Scientist: A tryptophan on one of the target's helices marks this site on the bacterial very short patch repair protein. We start with a 90-residue minibinder.

Target: MQNIRSEGTRPELSIAKELRRRKIYFAKNVKTIIGKPDFVFRRKWVAVFVDSDFWHGHRTRCIMPKSNCGYWEEKIARNKQRDRQVTRTLKKDGWTVIRLWEKDIRRNLEKSIKKITGVL

Starting binder: SLAAQRARMERLVAEVRRLVPSAADIVDRLVEQYAHMAEIVQRNEENGLADDDDEELRSGSKSVSRSDLELLGQHISQYLEQILAEAANQ

Computed backbone of the complex, before any changes:
């Protein structure tokens, strides 16, 4: 059981906690903006997405039989294309788009926060 | 159910770890992949995204569904059963 469940703090919650500690206001889980960003800074037109490392790990090395790998590789490719389309659309509409990998947030929260605050 | 499927997969993980120690790295990676997807699905459901009909407007991790997790669990269990079967024939 323990090996299947993550015990660490979820990366998006770590970001939210640190922004609140710094008195930086944001909208969380905004469903009315394309892509449903994890954080929105409306006055600055900044949208932030927290992306799962799962798709990167699957893409790098599929360790299951080939009959199953085709499905996951296609799923990952489709999701990556959608992410590019969402980012492109938001940028065309005047948004600054920041995409953060969960692995990067876990490794260095301060660096991820600086990416956000650097454009506010 | 997802819970029954997860329990079966966890039993297979324990068996492979005990009976086929040479597969430990593969098992650890499969478990990590499943745990990551499970966390994403739980997060999406907590944020009210599980019942959203506009799933195609979602980006990144938000496009991962409970059905994806069920299929992943099924694929992992199938592979673990294959590993056990191959070990039993040696």
């Amino acid at each position: 059981m323990q090996n299947i469940r993550s015990e660490g703090t979820r990366p998006e919650l770590s970001i939210a906690k640190e922004l609140r500690r710094r008195k930086i206001y944001f909208a969380k889980n905004v469903k009315t903006i394309i892509g449903k960003p994890d954080f929105v800074f409306r006055r600055k037109w900044v949208a932030v997405f927290v992306d799962s490392d799962f798709w990167h790990g699957h893409r790098t090395r599929c360790i299951m039989p080939k009959s199953n790998c085709g499905y996951w590789e296609e799923k990952i490719a489709r999701n990556k294309q959608r992410d590019r389309q969402v980012t492109r659309t938001l940028k065309k509409d005047g948004w600054t788009v920041i995409r953060l990998w969960e692995k990067d947030i876990r490794r260095n929260l301060e660096k991820s926060i600086k990416k956000i605050t650097g454009v506010l | 159910s997802l819970a029954a499927q997860r329990a079966r997969m966890e039993r297979l993980v324990a068996e492979v770890r005990r009976l086929v120690p040479s597969a430990a790295d593969i098992v650890d990676r499969l478990v990590e992949q499943y745990a990551h997807m499970a966390e994403i699905v739980q997060r999406n459901e907590e944020n009210g995204l599980a019942d959203d009909d506009d799933e195609e407007l979602r980006s990144g991790s938000k496009s991962v569904s409970r059905s994806d997790l069920e299929l992943l669990g099924q694929h992992i269990s199938q592979y673990l059963e294959q590993i056990l079967a191959e070990a039993a024939n040696q």

Colleague: The structures and outcomes all come from a prediction model, and no binding has been measured. Each trial modifies the incumbent, the best design so far, and its mutations carry forward only if it improves on that design.

Scientist: What does L71F do, in the binder's third helix?

Colleague: It is predicted to weaken binding. Leucine lies against the target's Y71 and W72, whereas phenylalanine keeps only Y71. Binder H75 also loses its hydrogen bond and packing with W72, so the larger ring may disturb its neighbors' fit.

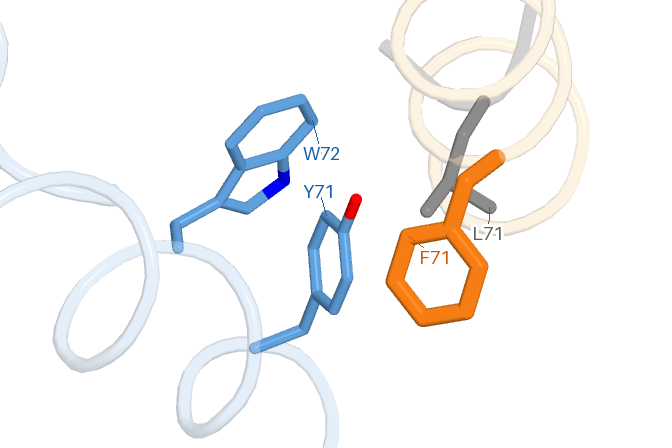
L71F beside target Y71 and W72, with the old side chain gray, the new one orange and target residues blue. Here and below, any dashes link polar atoms that lie close in one sampled model; only those that persist from model to model count as bonds in the text.

Scientist: And L71F together with R6Q, A35L and E39L?

Colleague: That combination is strongly disfavored by the calculation, which yields no reliable complex. The three added positions only graze the target, around I4, S6 and R10. L71F may contribute, but the blame can't be divided.

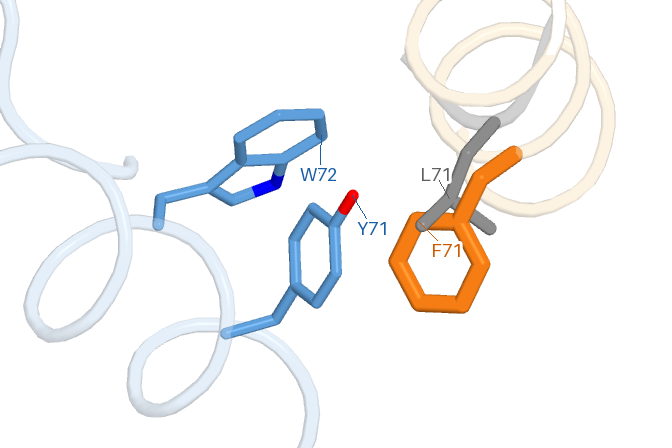
L71F with target Y71 and W72.

Scientist: How about L30F, V31Y, E39D and E46N in the second helix?

Colleague: The prediction hardly moves. Position 30 keeps target I63 but loses M64, position 31 leaves target I4, and position 46 gives up its salt bridge to target R10. New hydrogen bonds from the binder's loop, at R58 and S61, may compensate.

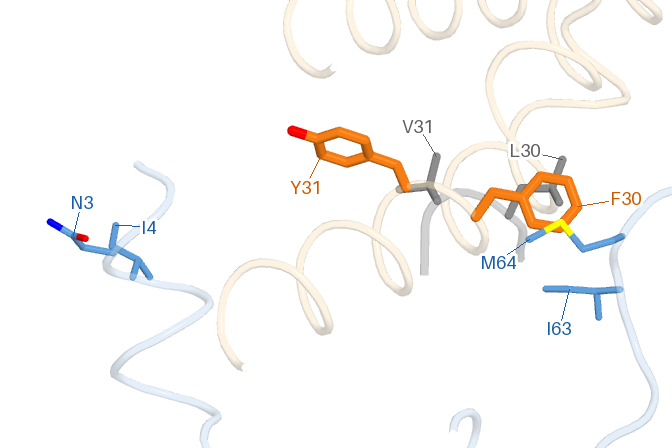
L30F and V31Y with target N3, I4, I63 and M64.

Scientist: What if the third helix gets L72S?

Colleague: Predicted binding is about the same. Serine still touches target W72, as leucine does, so a large hydrophobic side chain seems dispensable here.

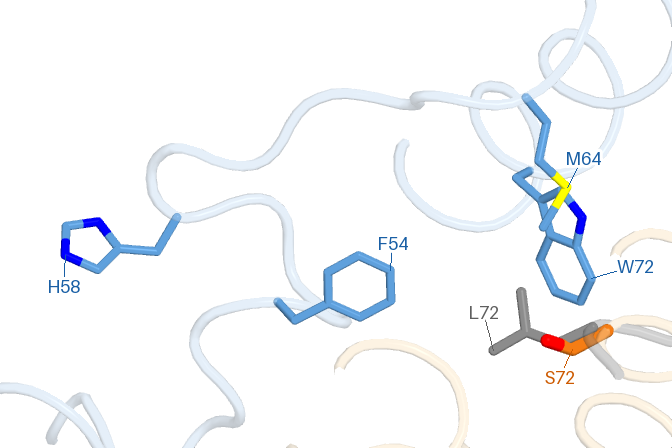
L72S with target F54, H58, M64 and W72.

Scientist: Take R17N, A35N, K62R and L72Q.

Colleague: They are predicted to destabilize the complex severely, leaving no dependable arrangement. In the incumbent, binder K62 forms a salt bridge with target D38 and binder L72 meets target W72, while the other two positions contribute little contact. Nothing singles out a culprit.

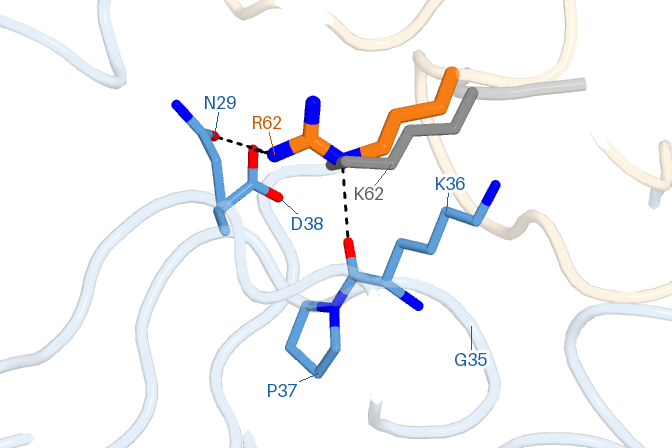
K62R with target N29, G35, K36, P37 and D38.

Scientist: What about S59Y in the binder's loop?

Colleague: It is computed to be roughly neutral. Serine nestles against target G35, F49 and V86 and hydrogen-bonds to D83 and R99, whereas tyrosine merely brushes R82. Binder E39 gains a hydrogen bond to target S6, but the contacts don't really explain why so much loss is tolerated.

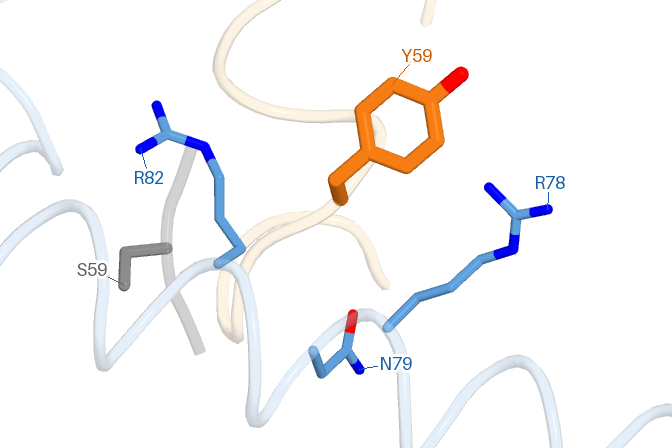
S59Y with target R78, N79 and R82, the old binder overlaid on the new pose.

Scientist: And E10Q, E56S, L72I and Y79W?

Colleague: The set underperforms in silico. Position 10 loses target I4, and tryptophan at 79 keeps target M64 and P65 but loses I63. Positions 56 and 72 keep similar contacts. Thinner packing on the two isoleucines is a plausible cause, though no mutation is isolated.

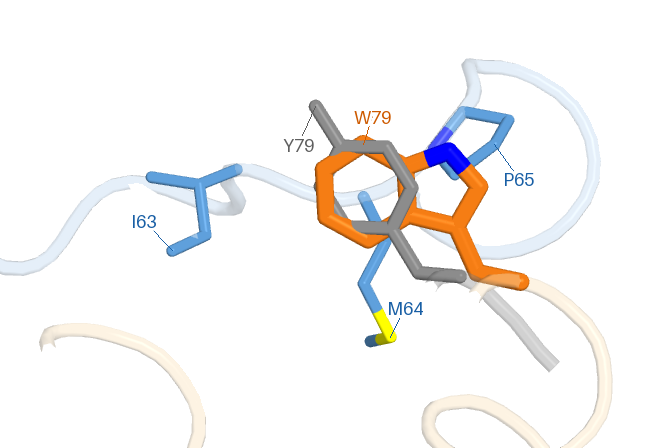
Y79W with target I63, M64 and P65.

Scientist: What happens with G60L?

Colleague: It is computed to be highly unfavorable, and the model cannot place the binder with confidence. The glycine's backbone hydrogen-bonds to target D83. A bulky, oily side chain probably fits poorly among the polar residues there, or restricts the loop's shape.

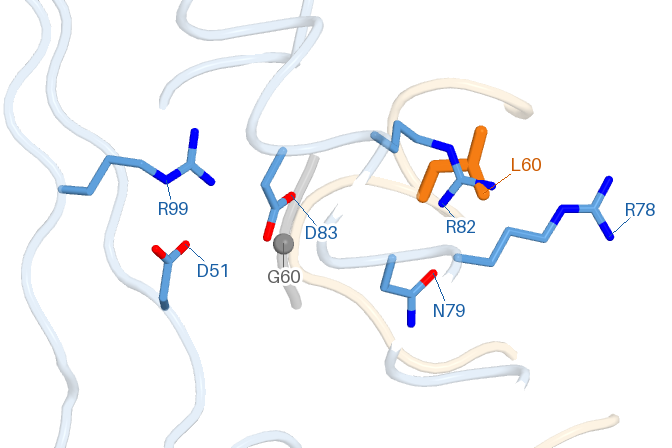
G60L with target D51, R78, N79, R82, D83 and R99, the variant overlaid on the earlier design's pose.

Scientist: Then N47D, L49D, G60S and L72M?

Colleague: The calculation shows little difference. Serine at 60 keeps the backbone bond to target D83 and adds hydrogen bonds to D83 and H56, so a small polar residue can fit. The aspartates form salt bridges with target R10 and K31. Against that, binder D47 sits near the like charge of target E12, and binder S59 loses contacts. Methionine stays on target W72.

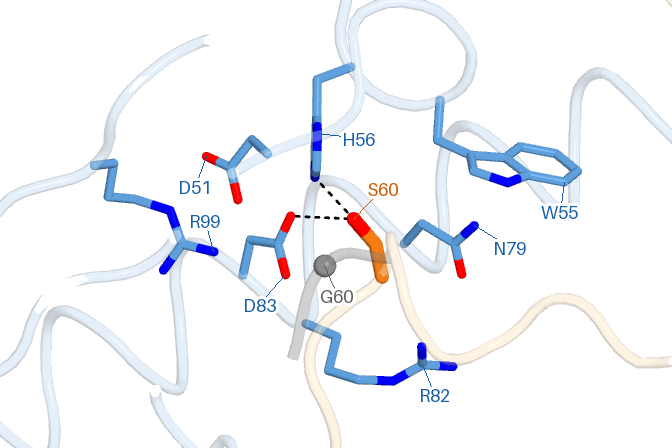
G60S with target D51, W55, H56, N79, R82, D83 and R99.

Scientist: What does L57N do in that loop?

Colleague: It is predicted to strengthen binding, and this design becomes the incumbent. Both residues make the same backbone hydrogen bond with target G35, and elsewhere binder Q33 gains one to the backbone of target R61. Asparagine may suit the loop's shape or exposure better, but the local contacts don't show why.

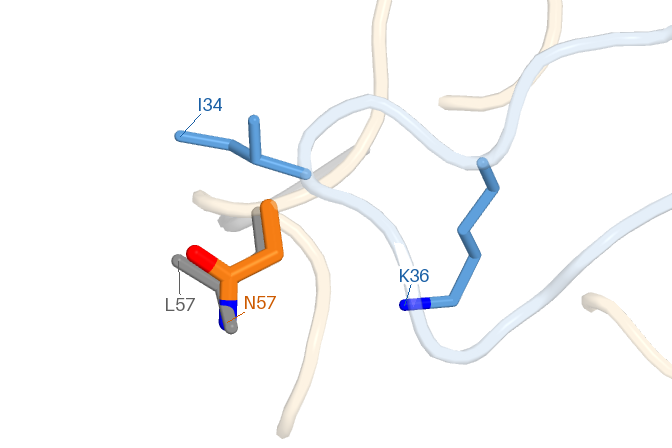
L57N with target I34 and K36.

Scientist: From there, how do L30R, R43Q, N57Y and S61T fare?

Colleague: They are disfavored by the calculation. Glutamine at 43 forfeits arginine's salt bridges to target E12 and E102, and position 30 loses target M64. Tyrosine keeps the backbone bond to target G35, but binder Q33's recently gained bond disappears. Threonine's added contacts with target V50, S52 and E102 apparently don't cover the losses.

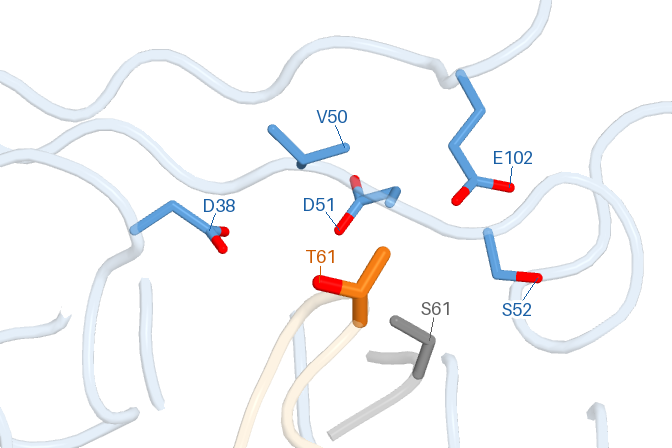
S61T with target D38, V50, D51, S52 and E102.

Scientist: And R58S?

Colleague: Predicted binding is essentially unchanged. Packing against target K36 gives way to a backbone hydrogen bond with target R82, which suggests the long side chain isn't needed.

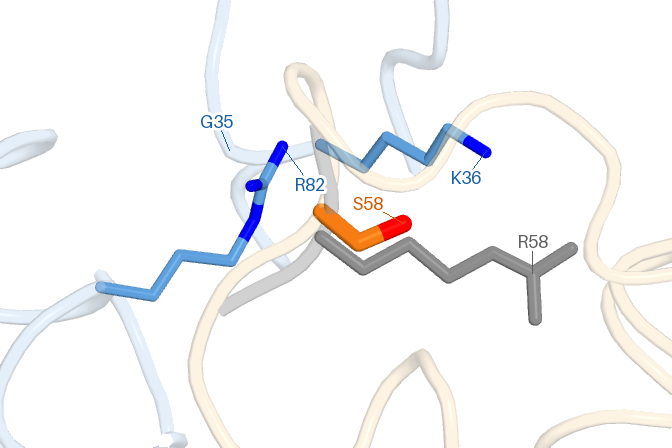
R58S with target G35, K36 and R82.

Scientist: Consider G48S, G60A, L72F and H75R.

Colleague: These are predicted to weaken binding sharply, with no trustworthy pose. The glycines make backbone hydrogen bonds to target K31 and D83, and binder H75 hydrogen-bonds to target W72 while lying against M64, N68 and Y71. Losing that histidine could be costly, but the loop and position 72 change too.

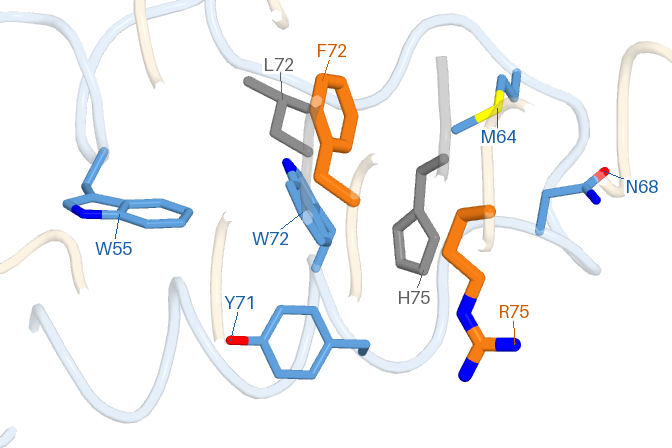
H75R and L72F with target W55, M64, N68, Y71 and W72.

Scientist: What of Q33H, K62R, L72V and Q78K?

Colleague: They badly underperform in silico, and the binder finds no convincing position. At stake are binder Q33's bond to target R61, binder K62's salt bridge to target D38 and binder L72's packing on target W72. Position 78 is peripheral. K62R recurs, but always with other mutations, so its own effect is unknown.

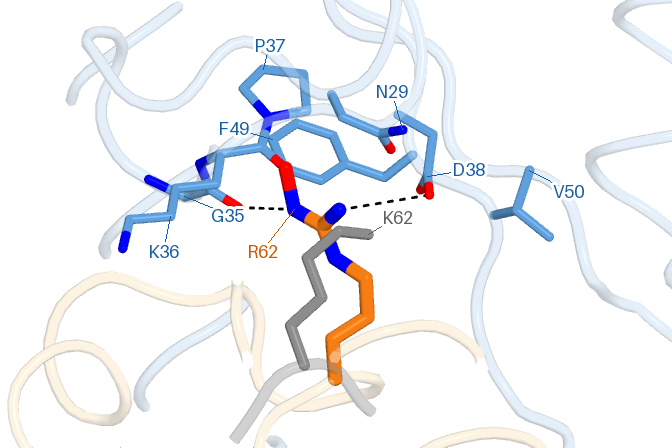
K62R with target N29, G35, K36, P37, D38, F49 and V50.

Scientist: Suppose we make R29N, G48W, S63Y and D68Y.

Colleague: The result is computed to be very unfavorable, again without a credible complex. Tyrosine can't replace binder D68's salt bridge to target K75, and binder R29's packing on target I63 is at risk. Large rings at loop positions 48 and 63 might also crowd the interface.

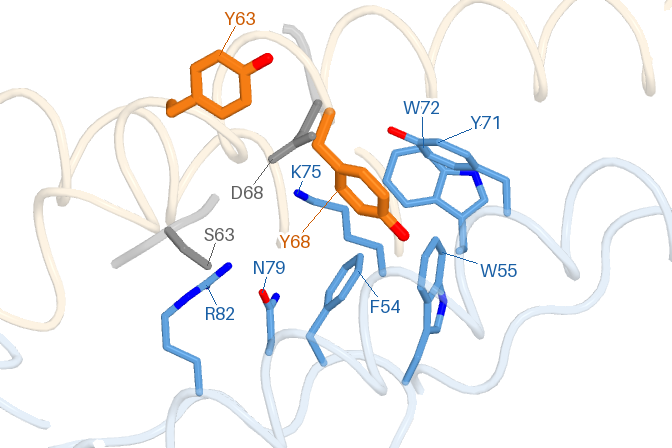
D68Y and S63Y with target F54, W55, Y71, W72, K75, N79 and R82, the variant overlaid on the earlier design's pose.

Scientist: What about the loop mutation E55I?

Colleague: The calculation is indifferent to it. Glutamate's salt bridge to target K75 goes, and isoleucine only skims target R82. Binder D68 also pairs with that lysine, which may make this bridge redundant.

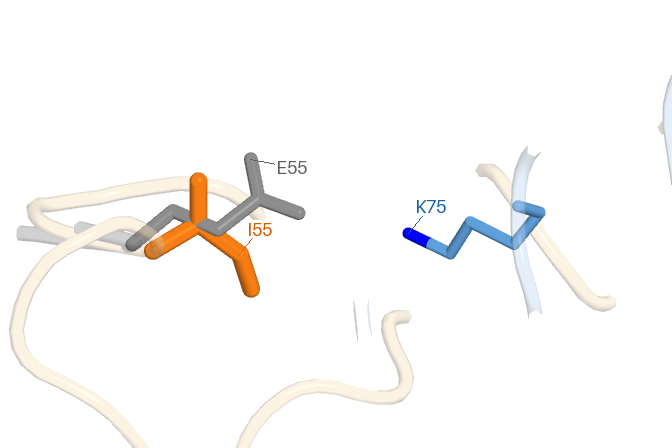
E55I with target K75.

Scientist: And R29A, R58M, K62P and L72V?

Colleague: Together they are predicted to destabilize the complex greatly, and no firm pose emerges. Proline removes the charge that pairs with target D38, and alanine shortens the side chain resting on target I63. Positions 58 and 72 each tolerate serine, but that doesn't clear these replacements.

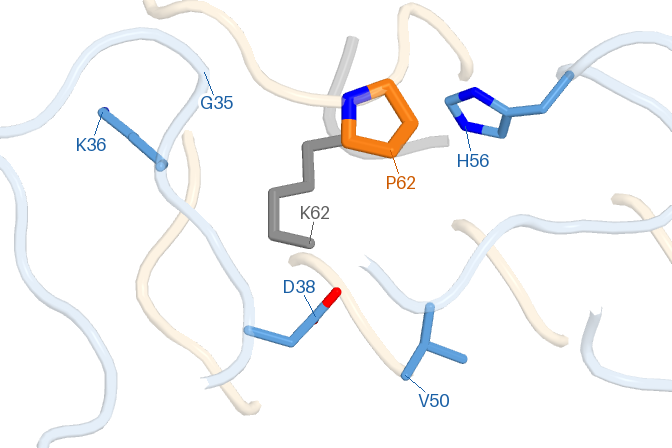
K62P with target G35, K36, D38, V50 and H56.

Scientist: How do R6M, I40D, K62R and V64P do?

Colleague: They outperform the incumbent by a wide margin in silico and are carried forward. The pose shifts. Where lysine meets target K36 and D38, arginine bridges D38 and D51, lies against F49 and H56, and hydrogen-bonds to H56 and the backbone of V50. Its broad guanidinium group suits several partners, despite target R99 nearby.

Positions 6 and 64, previously without stable contact, now put methionine on target I4 and proline on target W55. Proline may also stiffen the loop. Aspartate at 40 lands near target E102, a possible repulsion. No mutation earns sole credit, and since K62R also appears in two strongly disfavored sets, any benefit probably depends on its companions.

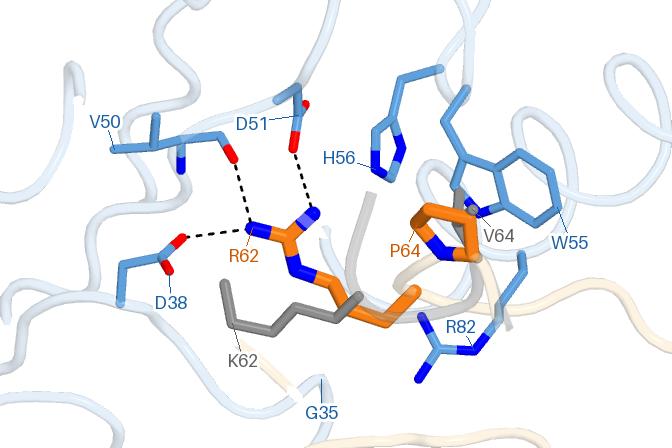
K62R and V64P with target G35, D38, V50, D51, W55, H56 and R82.

Scientist: Which design is best overall?

Colleague: That one, carrying R6M, I40D, L57N, K62R and V64P. It is predicted to bind far better than the start, with a confidently modelled interface.

Final binder: SLAAQMARMERLVAEVRRLVPSAADIVDRLVEQYAHMAEDVQRNEENGLADDDDEENRSGSRSPSRSDLELLGQHISQYLEQILAEAANQ

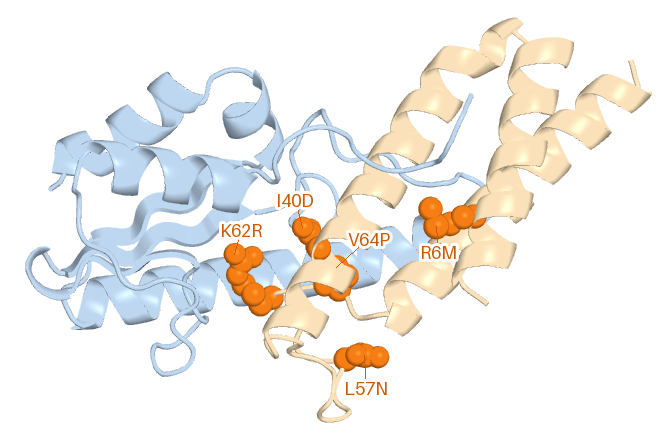
The final complex, with the target pale blue, the binder pale orange and side chains that differ from the start as orange spheres.

Scientist: So what does this target want from a binder?

Colleague: The predictions favor nonpolar packing on three patches. Binder M6, M9, V31 and Y34 gather around target I4. Binder I26, L30, I76 and Y79 cover target I63 and P65. Binder M37 and P64 meet target W55, while binder L71 and a hydrogen-bonding H75 engage target W72.

They also favor matched charges: binder R62 with target D38 and D51, binder R43 with target E12 and D38, and binder D68 with target K75. In the loop, asparagine is preferred to leucine at 57, and glycine or perhaps serine suits 60. Positions 55, 58, 59 and 72 each tolerate a substitution in the earlier pose.

The clearest things to avoid, by these predictions, are leucine at 60 and phenylalanine at 71. Removing the charges at 43, 62 or 68 also looks risky, though that evidence comes only from combined mutations.